# Editing a nanobody against a Herbaspirillum WGR domain-containing protein

The target was a WGR domain-containing protein from Herbaspirillum, possibly a single domain of it: MKKIEFNGYLIVYLTDNLFGRWRGSFAVLKNRAEVSRGSLPLQARSAEDAESELLAAAKRCMAHPLAA

The starting nanobody, numbered sequentially rather than by an antibody scheme, was: EVQLVESGGGLVQPGRSLTLSCAASGFIDDIDLIGWYRQAPGKQRELVAAIQDGEPFYADSVKGRFTISRDNAKNSIYLQMNSLRPEDTALYYCALRLFQLLRGSVELKTYWGQGTQVTVSS

Predicted complex (target, then binder):
Amino acid sequence: MKKIEFNGYLIVYLTDNLFGRWRGSFAVLKNRAEVSRGSLPLQARSAEDAESELLAAAKRCMAHPLAA
Amino acid sequence: EVQLVESGGGLVQPGRSLTLSCAASGFIDDIDLIGWYRQAPGKQRELVAAIQDGEPFYADSVKGRFTISRDNAKNSIYLQMNSLRPEDTALYYCALRLFQLLRGSVELKTYWGQGTQVTVSS
């Protein structure tokens, strides 16, 4: 399990290989509160690519309105 | 603190069925993964079946014979094992992986039961 900070969010994430299928789980927090979580299948064929794919998905779930 | 207690193991003849149960208690928040694992003598513990995001997953060796399910009202997890074979002989464990609040962060933590023995022999 890994954690990173990105644009004021904390992302906690993990990848699994479940019977040959890569999957990922994540939670996204801001101000010590969970703002999103999820799990999804990943298309990657390696652990490294799986983590990159999962992190991209988690960043999409950080979305807040970009309007001022 | 989460506690898991497995039951339903036993000695059965090949071709018979068993249902394993896992009772979960304690403070349970946001389950990420539910799993049944097994460990045969001299082998590493291996995942047999899992539920993640409501979807079941099975090892090839048990697909079509085993069914994982969950009863949220009873905080219980089941493994229906049909057409049992001698190679299914193992100590079976249930596991829960949770998102857990710790020091102002969310952690992924896995809890394990004590195991229940399944022996398939003539």

All structures and binding outcomes here were computed, not measured.

## Round 1: L108V

We began in the binder's CDR3 loop, shortening Leu108, which lay against target Met1 and Leu14. Predicted affinity rose, and this became the baseline. Valine kept both contacts, while binder Phe99 gained contact with target Leu14 and a backbone hydrogen bond to Arg37. The smaller side chain may have let the loop settle.

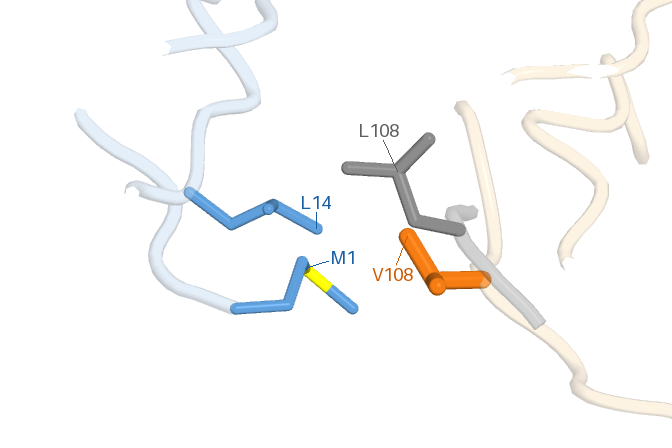
L108V beside target Met1 and Leu14, with the old side chain gray, the new one orange and target residues blue. In every panel, a dashed line is a polar contact in that particular model; the text goes by what most predictions agree on, which may be fewer bonds.

## Round 2: F57T + R97L

Binder Phe57, in CDR2, covered target Leu18, Phe19, Arg21 and Arg23, while Arg97, in CDR3, formed a salt bridge with target Asp16. With both replaced, the design ranked far lower. It could not be placed reliably on the target, so losing the bridge was a plausible but unproven cause.

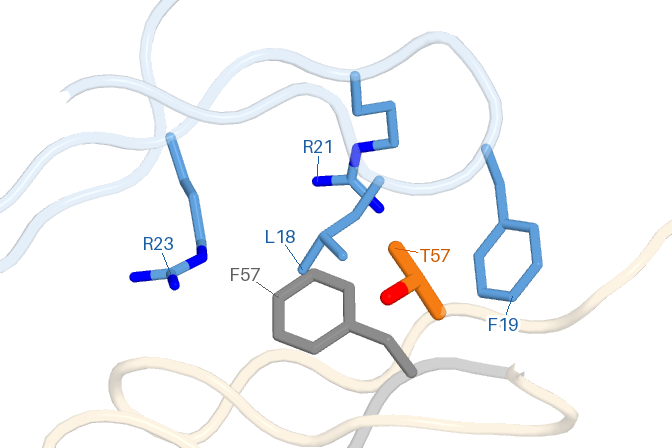
F57T with target Leu18, Phe19, Arg21 and Arg23.

## Round 3: V106W

Tryptophan replaced CDR3's Val106, which touched target Val12, Ala27 and Leu29. Predicted binding was weaker. The ring also reached target Met1, Glu34 and Arg37, but polar links to Lys3 and a salt bridge to Arg23 disappeared. Its bulk probably shifted the binder.

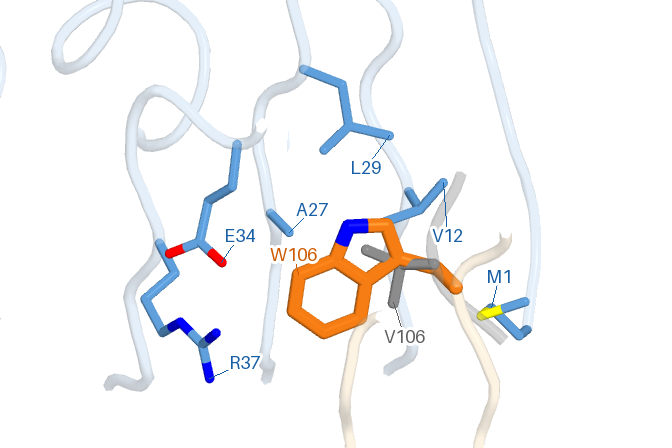
V106W with target Met1, Val12, Ala27, Leu29, Glu34 and Arg37.

## Round 4: D32I + E107L

Two binder acids became hydrophobic: CDR1's Asp32, hydrogen-bonded to target Ser25 near Asp16, and CDR3's Glu107, paired with target Lys3. Predicted affinity fell sharply. Both replacements only grazed the target, and binder Phe99 and Ser105 lost hydrogen bonds. Polar contacts had apparently been traded for little packing.

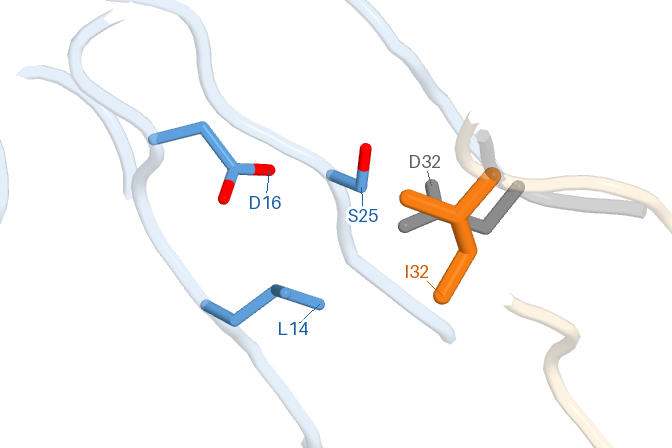
D32I with target Leu14, Asp16 and Ser25.

## Round 5: F57S

Serine replaced binder Phe57, the ring spanning target Leu18, Phe19, Arg21 and Arg23. The design scored level with the baseline, which stayed. Of those contacts only Phe19 remained, so the ring seemed dispensable, pointing suspicion in round 2 toward R97L.

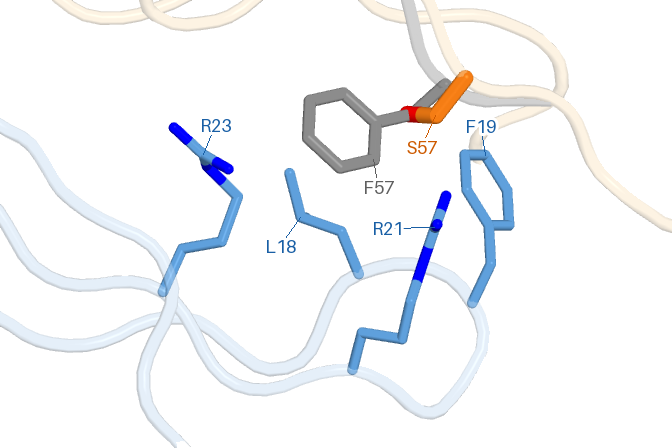
F57S with target Leu18, Phe19, Arg21 and Arg23.

## Round 6: D53L

Asp53, in CDR2, only brushed target Arg23 and Ser39 before becoming leucine. Predicted affinity held steady, and the edit was dropped. Leucine rested against Ser39, a small polar partner that probably offered little hydrophobic reward.

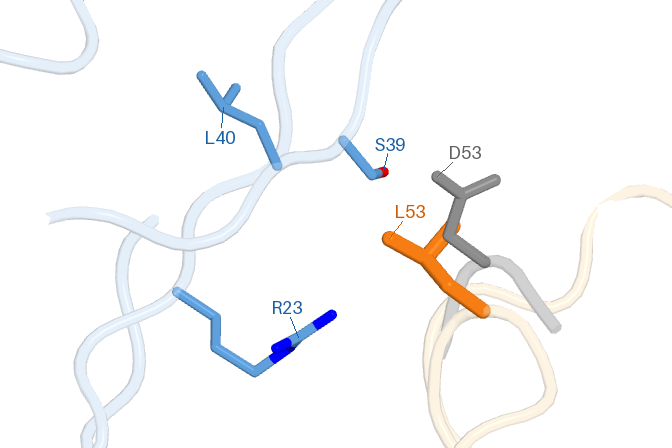
D53L with target Arg23, Ser39 and Leu40.

## Round 7: F99L + S105D

In CDR3, Phe99 touched target Leu14, Ser25, Phe26 and Ala27 and made a backbone hydrogen bond to Arg37; binder Ser105 hydrogen-bonded to target Lys3. The double edit was predicted to bind more tightly and became the baseline.

Leu99 kept the Leu14 contact and the backbone bond. Asp105 took over the Lys3 salt bridge from binder Glu107, and neighboring Val106 gained a backbone hydrogen bond to that lysine. Firmer anchoring there may have helped, though neither edit was tested alone.

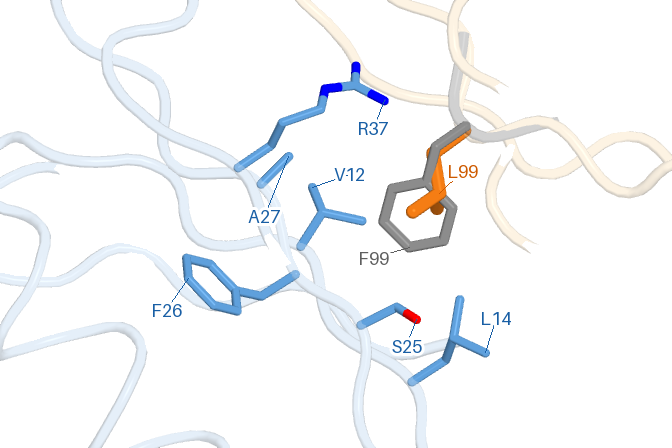
F99L with target Val12, Leu14, Ser25, Phe26, Ala27 and Arg37.

## Round 8: L99R

Arginine replaced binder Leu99, which contacted target Leu14 and Arg37. The design scored far below the baseline. Both the packing and the backbone bond vanished, and the new positive charge sat near Arg37, suggesting repulsion where a hydrophobic group had fitted.

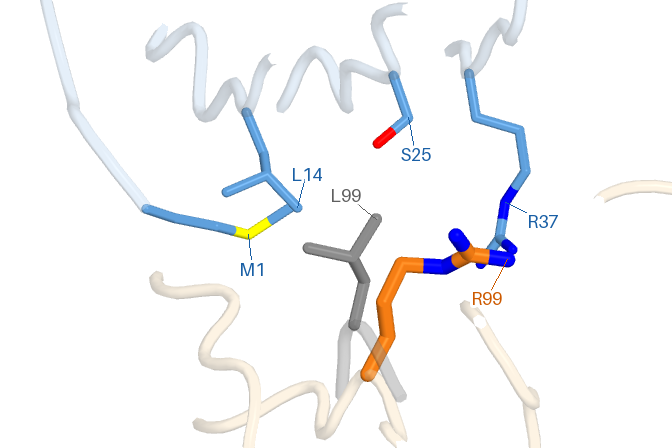
L99R with target Met1, Leu14, Ser25 and Arg37.

## Round 9: D30A + F57R

CDR1's Asp30 formed a salt bridge with target Arg37, and binder Phe57 lay across target Leu18, Phe19, Arg21 and Arg23. Changing both lowered predicted affinity. Ala30 scarcely reached Arg37, while Arg57 kept some packing but sat near positive Arg21 and Arg23. Repulsion was plausible, although the two effects could not be separated.

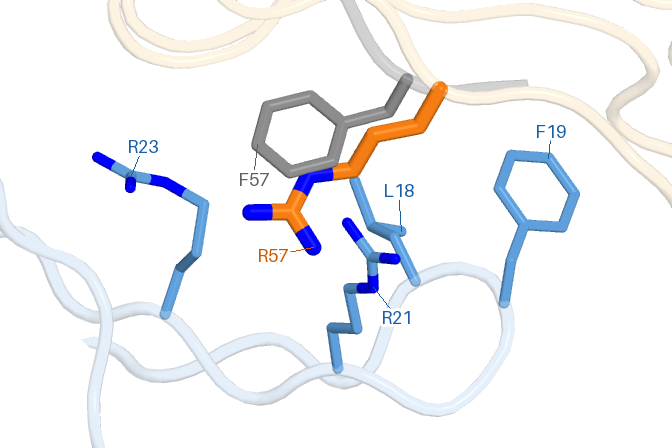
F57R with target Leu18, Phe19, Arg21 and Arg23.

## Round 10: D32I

This time binder Asp32, bonded to target Ser25 and close to Asp16, changed alone. The design ranked lower. Isoleucine pressed against target Leu14 and Ser25, and binder Gln52 lost its own Ser25 hydrogen bond. The branched side chain may have crowded that spot.

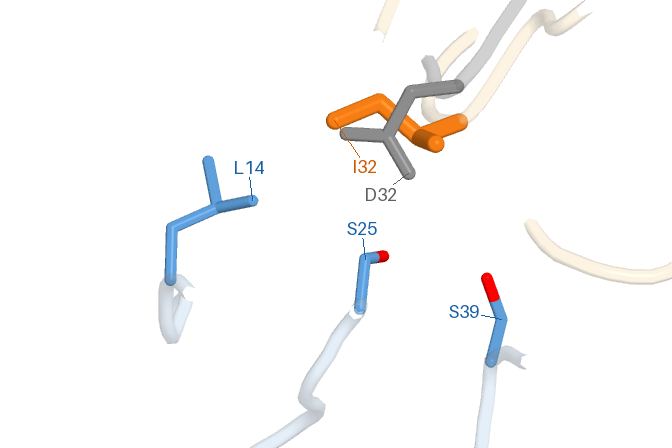
D32I with target Leu14, Ser25 and Ser39.

## Round 11: P56N

Asparagine replaced CDR2's Pro56, which hardly met target Arg21. Predicted binding was essentially unchanged, so proline stayed. Asparagine found no lasting partner, suggesting a peripheral position.

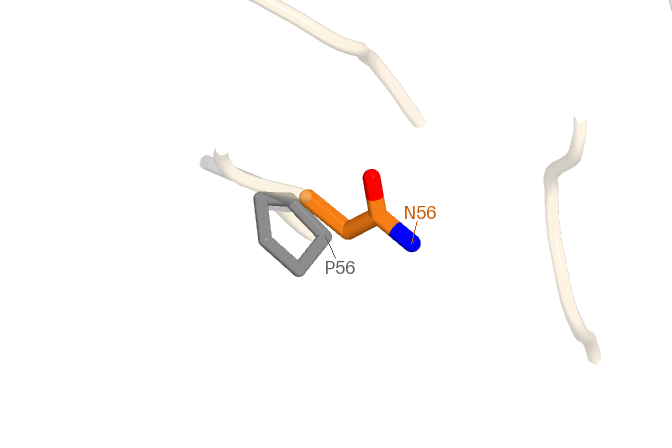
P56N, with no target residue close enough to draw.

## Round 12: G104L

CDR3's Gly104, which skimmed target Leu10, Leu29 and Arg32, became leucine. This design was predicted to bind more weakly. Leucine added packing against Arg32, so the contacts did not explain the result. Perhaps the loop needed glycine's backbone freedom.

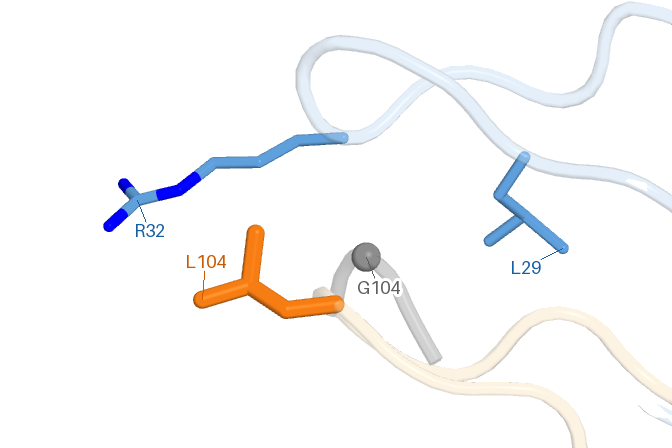
G104L with target Leu29 and Arg32.

## Round 13: R103Q

Glutamine replaced CDR3's Arg103, in faint contact with target Arg32. The ranking hardly moved, and the baseline stood. A backbone hydrogen bond to Arg32 appeared, but neither that nor removing the charge brought an evident benefit.

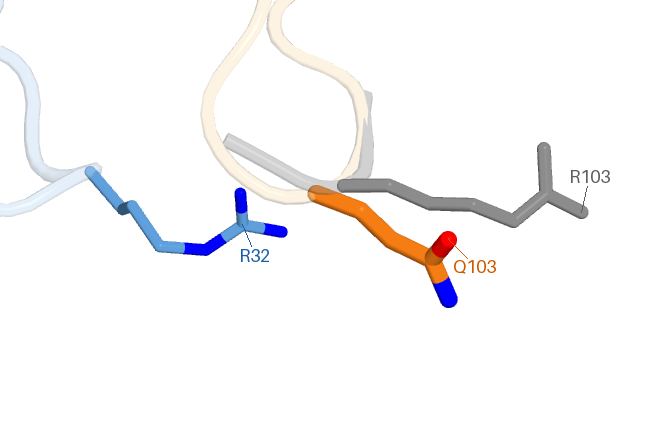
R103Q beside target Arg32.

## Round 14: D30E

Binder Asp30, paired with target Arg37, was lengthened by one carbon. Predicted affinity was similar, and aspartate stayed. Glutamate still touched Arg37 but lost the salt bridge, suggesting that this bridge contributed little.

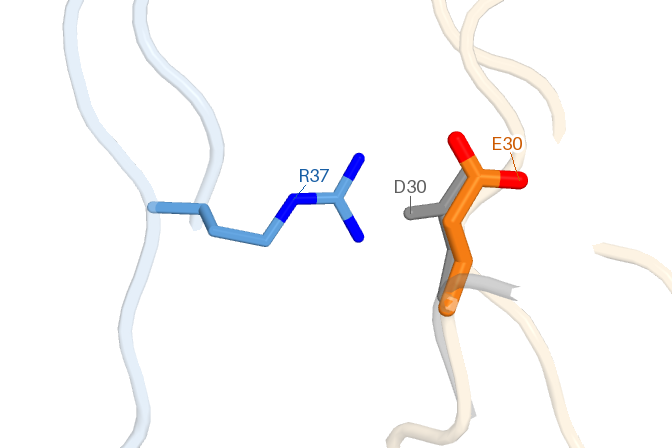
D30E beside target Arg37.

## Round 15: R103L

Leucine took its turn at binder Arg103, on the fringe of target Arg32. The design ranked alongside the baseline and was set aside. It made the same backbone bond as glutamine had, so side-chain identity seemed unimportant here.

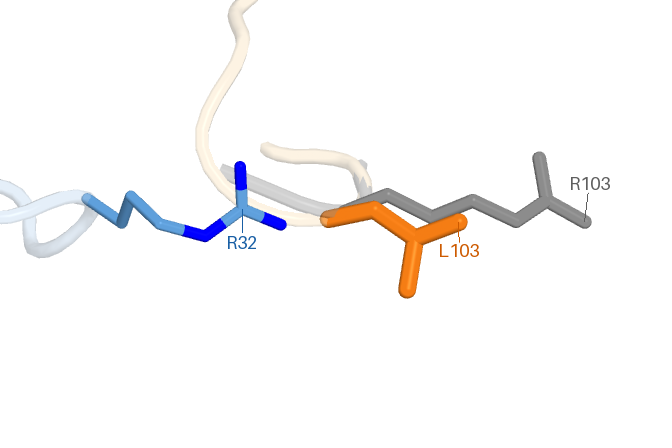
R103L beside target Arg32.

## Round 16: D105G

Glycine replaced binder Asp105, the salt-bridge partner of target Lys3. Predicted affinity fell. Glycine only grazed target Leu29, and the bridge disappeared along with binder Val106's backbone bond to Lys3. That supported the idea that aspartate anchored the loop.

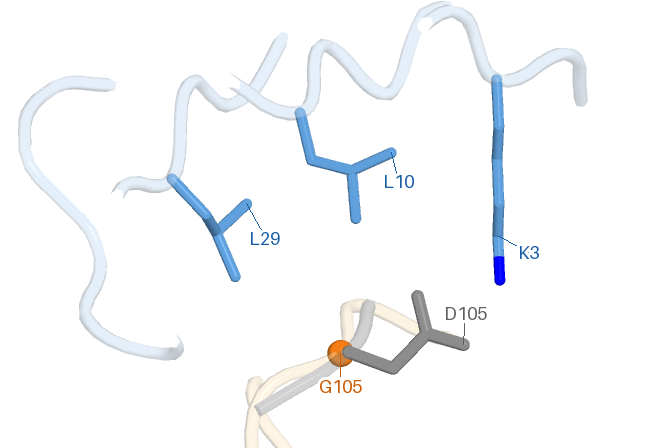
D105G with target Lys3, Leu10 and Leu29.

## Round 17: R97K

Binder Arg97, bridged to target Asp16, became lysine. Predicted binding was about as strong, and arginine was retained. Lysine preserved the bridge and touched target Leu14, so positive charge probably mattered more than exact shape.

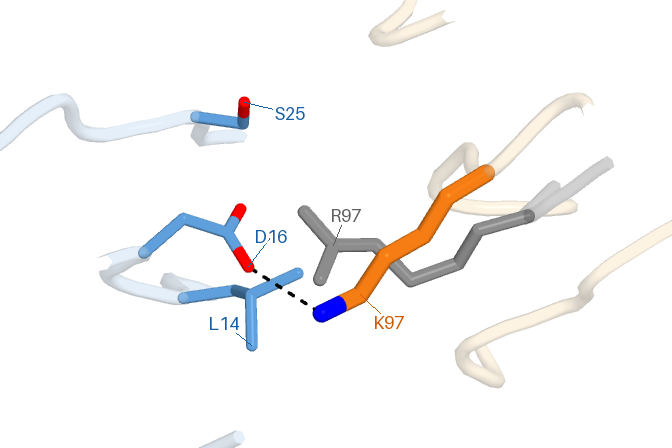
R97K with target Leu14, Asp16 and Ser25.

## Round 18: D32A

Alanine replaced binder Asp32, still hydrogen-bonded to target Ser25 and near the like charge of Asp16. The design scored above the baseline and replaced it. Alanine made no stable contact itself, but binder Asp29 gained a salt bridge to target Arg37, and binder Ile31 settled against Arg37 and Gly38. Removing repulsion without isoleucine's bulk may have let CDR1 sit better.

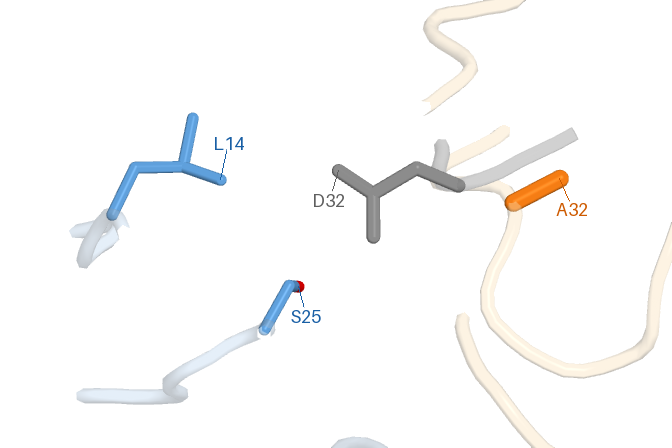
D32A with target Leu14 and Ser25.

## What the predictions favored

The best design carried D32A + F99L + S105D + L108V and ranked far higher than the start: EVQLVESGGGLVQPGRSLTLSCAASGFIDDIALIGWYRQAPGKQRELVAAIQDGEPFYADSVKGRFTISRDNAKNSIYLQMNSLRPEDTALYYCALRLLQLLRGDVEVKTYWGQGTQVTVSS

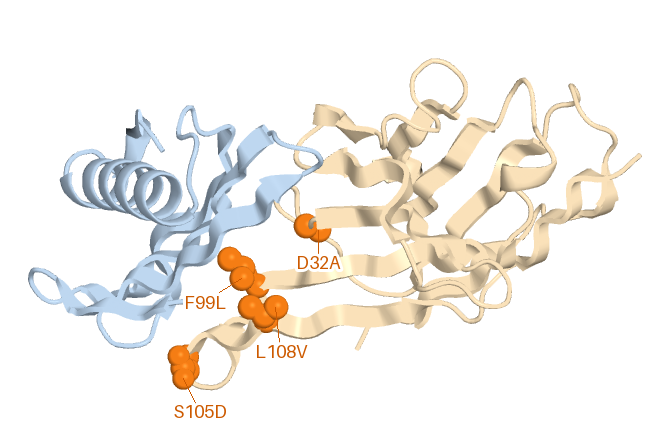
The final complex, with the target pale blue, the binder pale orange and side chains that differ from the start as orange spheres.

In this confidently modelled interface, the predictions favored modest hydrophobic side chains in CDR3: Leu99 against target Leu14, Val106 against Val12 and Leu29, and Val108 against Met1. Around them they favored complementary charges, with arginine or lysine at binder position 97 for target Asp16 and aspartate at 105 for target Lys3.

CDR1 did best with a small, neutral residue at 32, while its Asp29 and Ile31 engaged target Arg37. In CDR2, Gln52 hydrogen-bonded to target Arg23 and Ser25, and binder Glu55 paired with target Arg21 and Arg23, though none of these four contact residues was edited. Binder positions 53, 56 and 103 tolerated the changes tried, and 57 accepted serine.

The predictions argued against bulk at binder positions 32, 104 and 106, against stripping the acid from 105, and against placing positive charge near the target's arginines, clearly at binder position 99 and possibly at 57.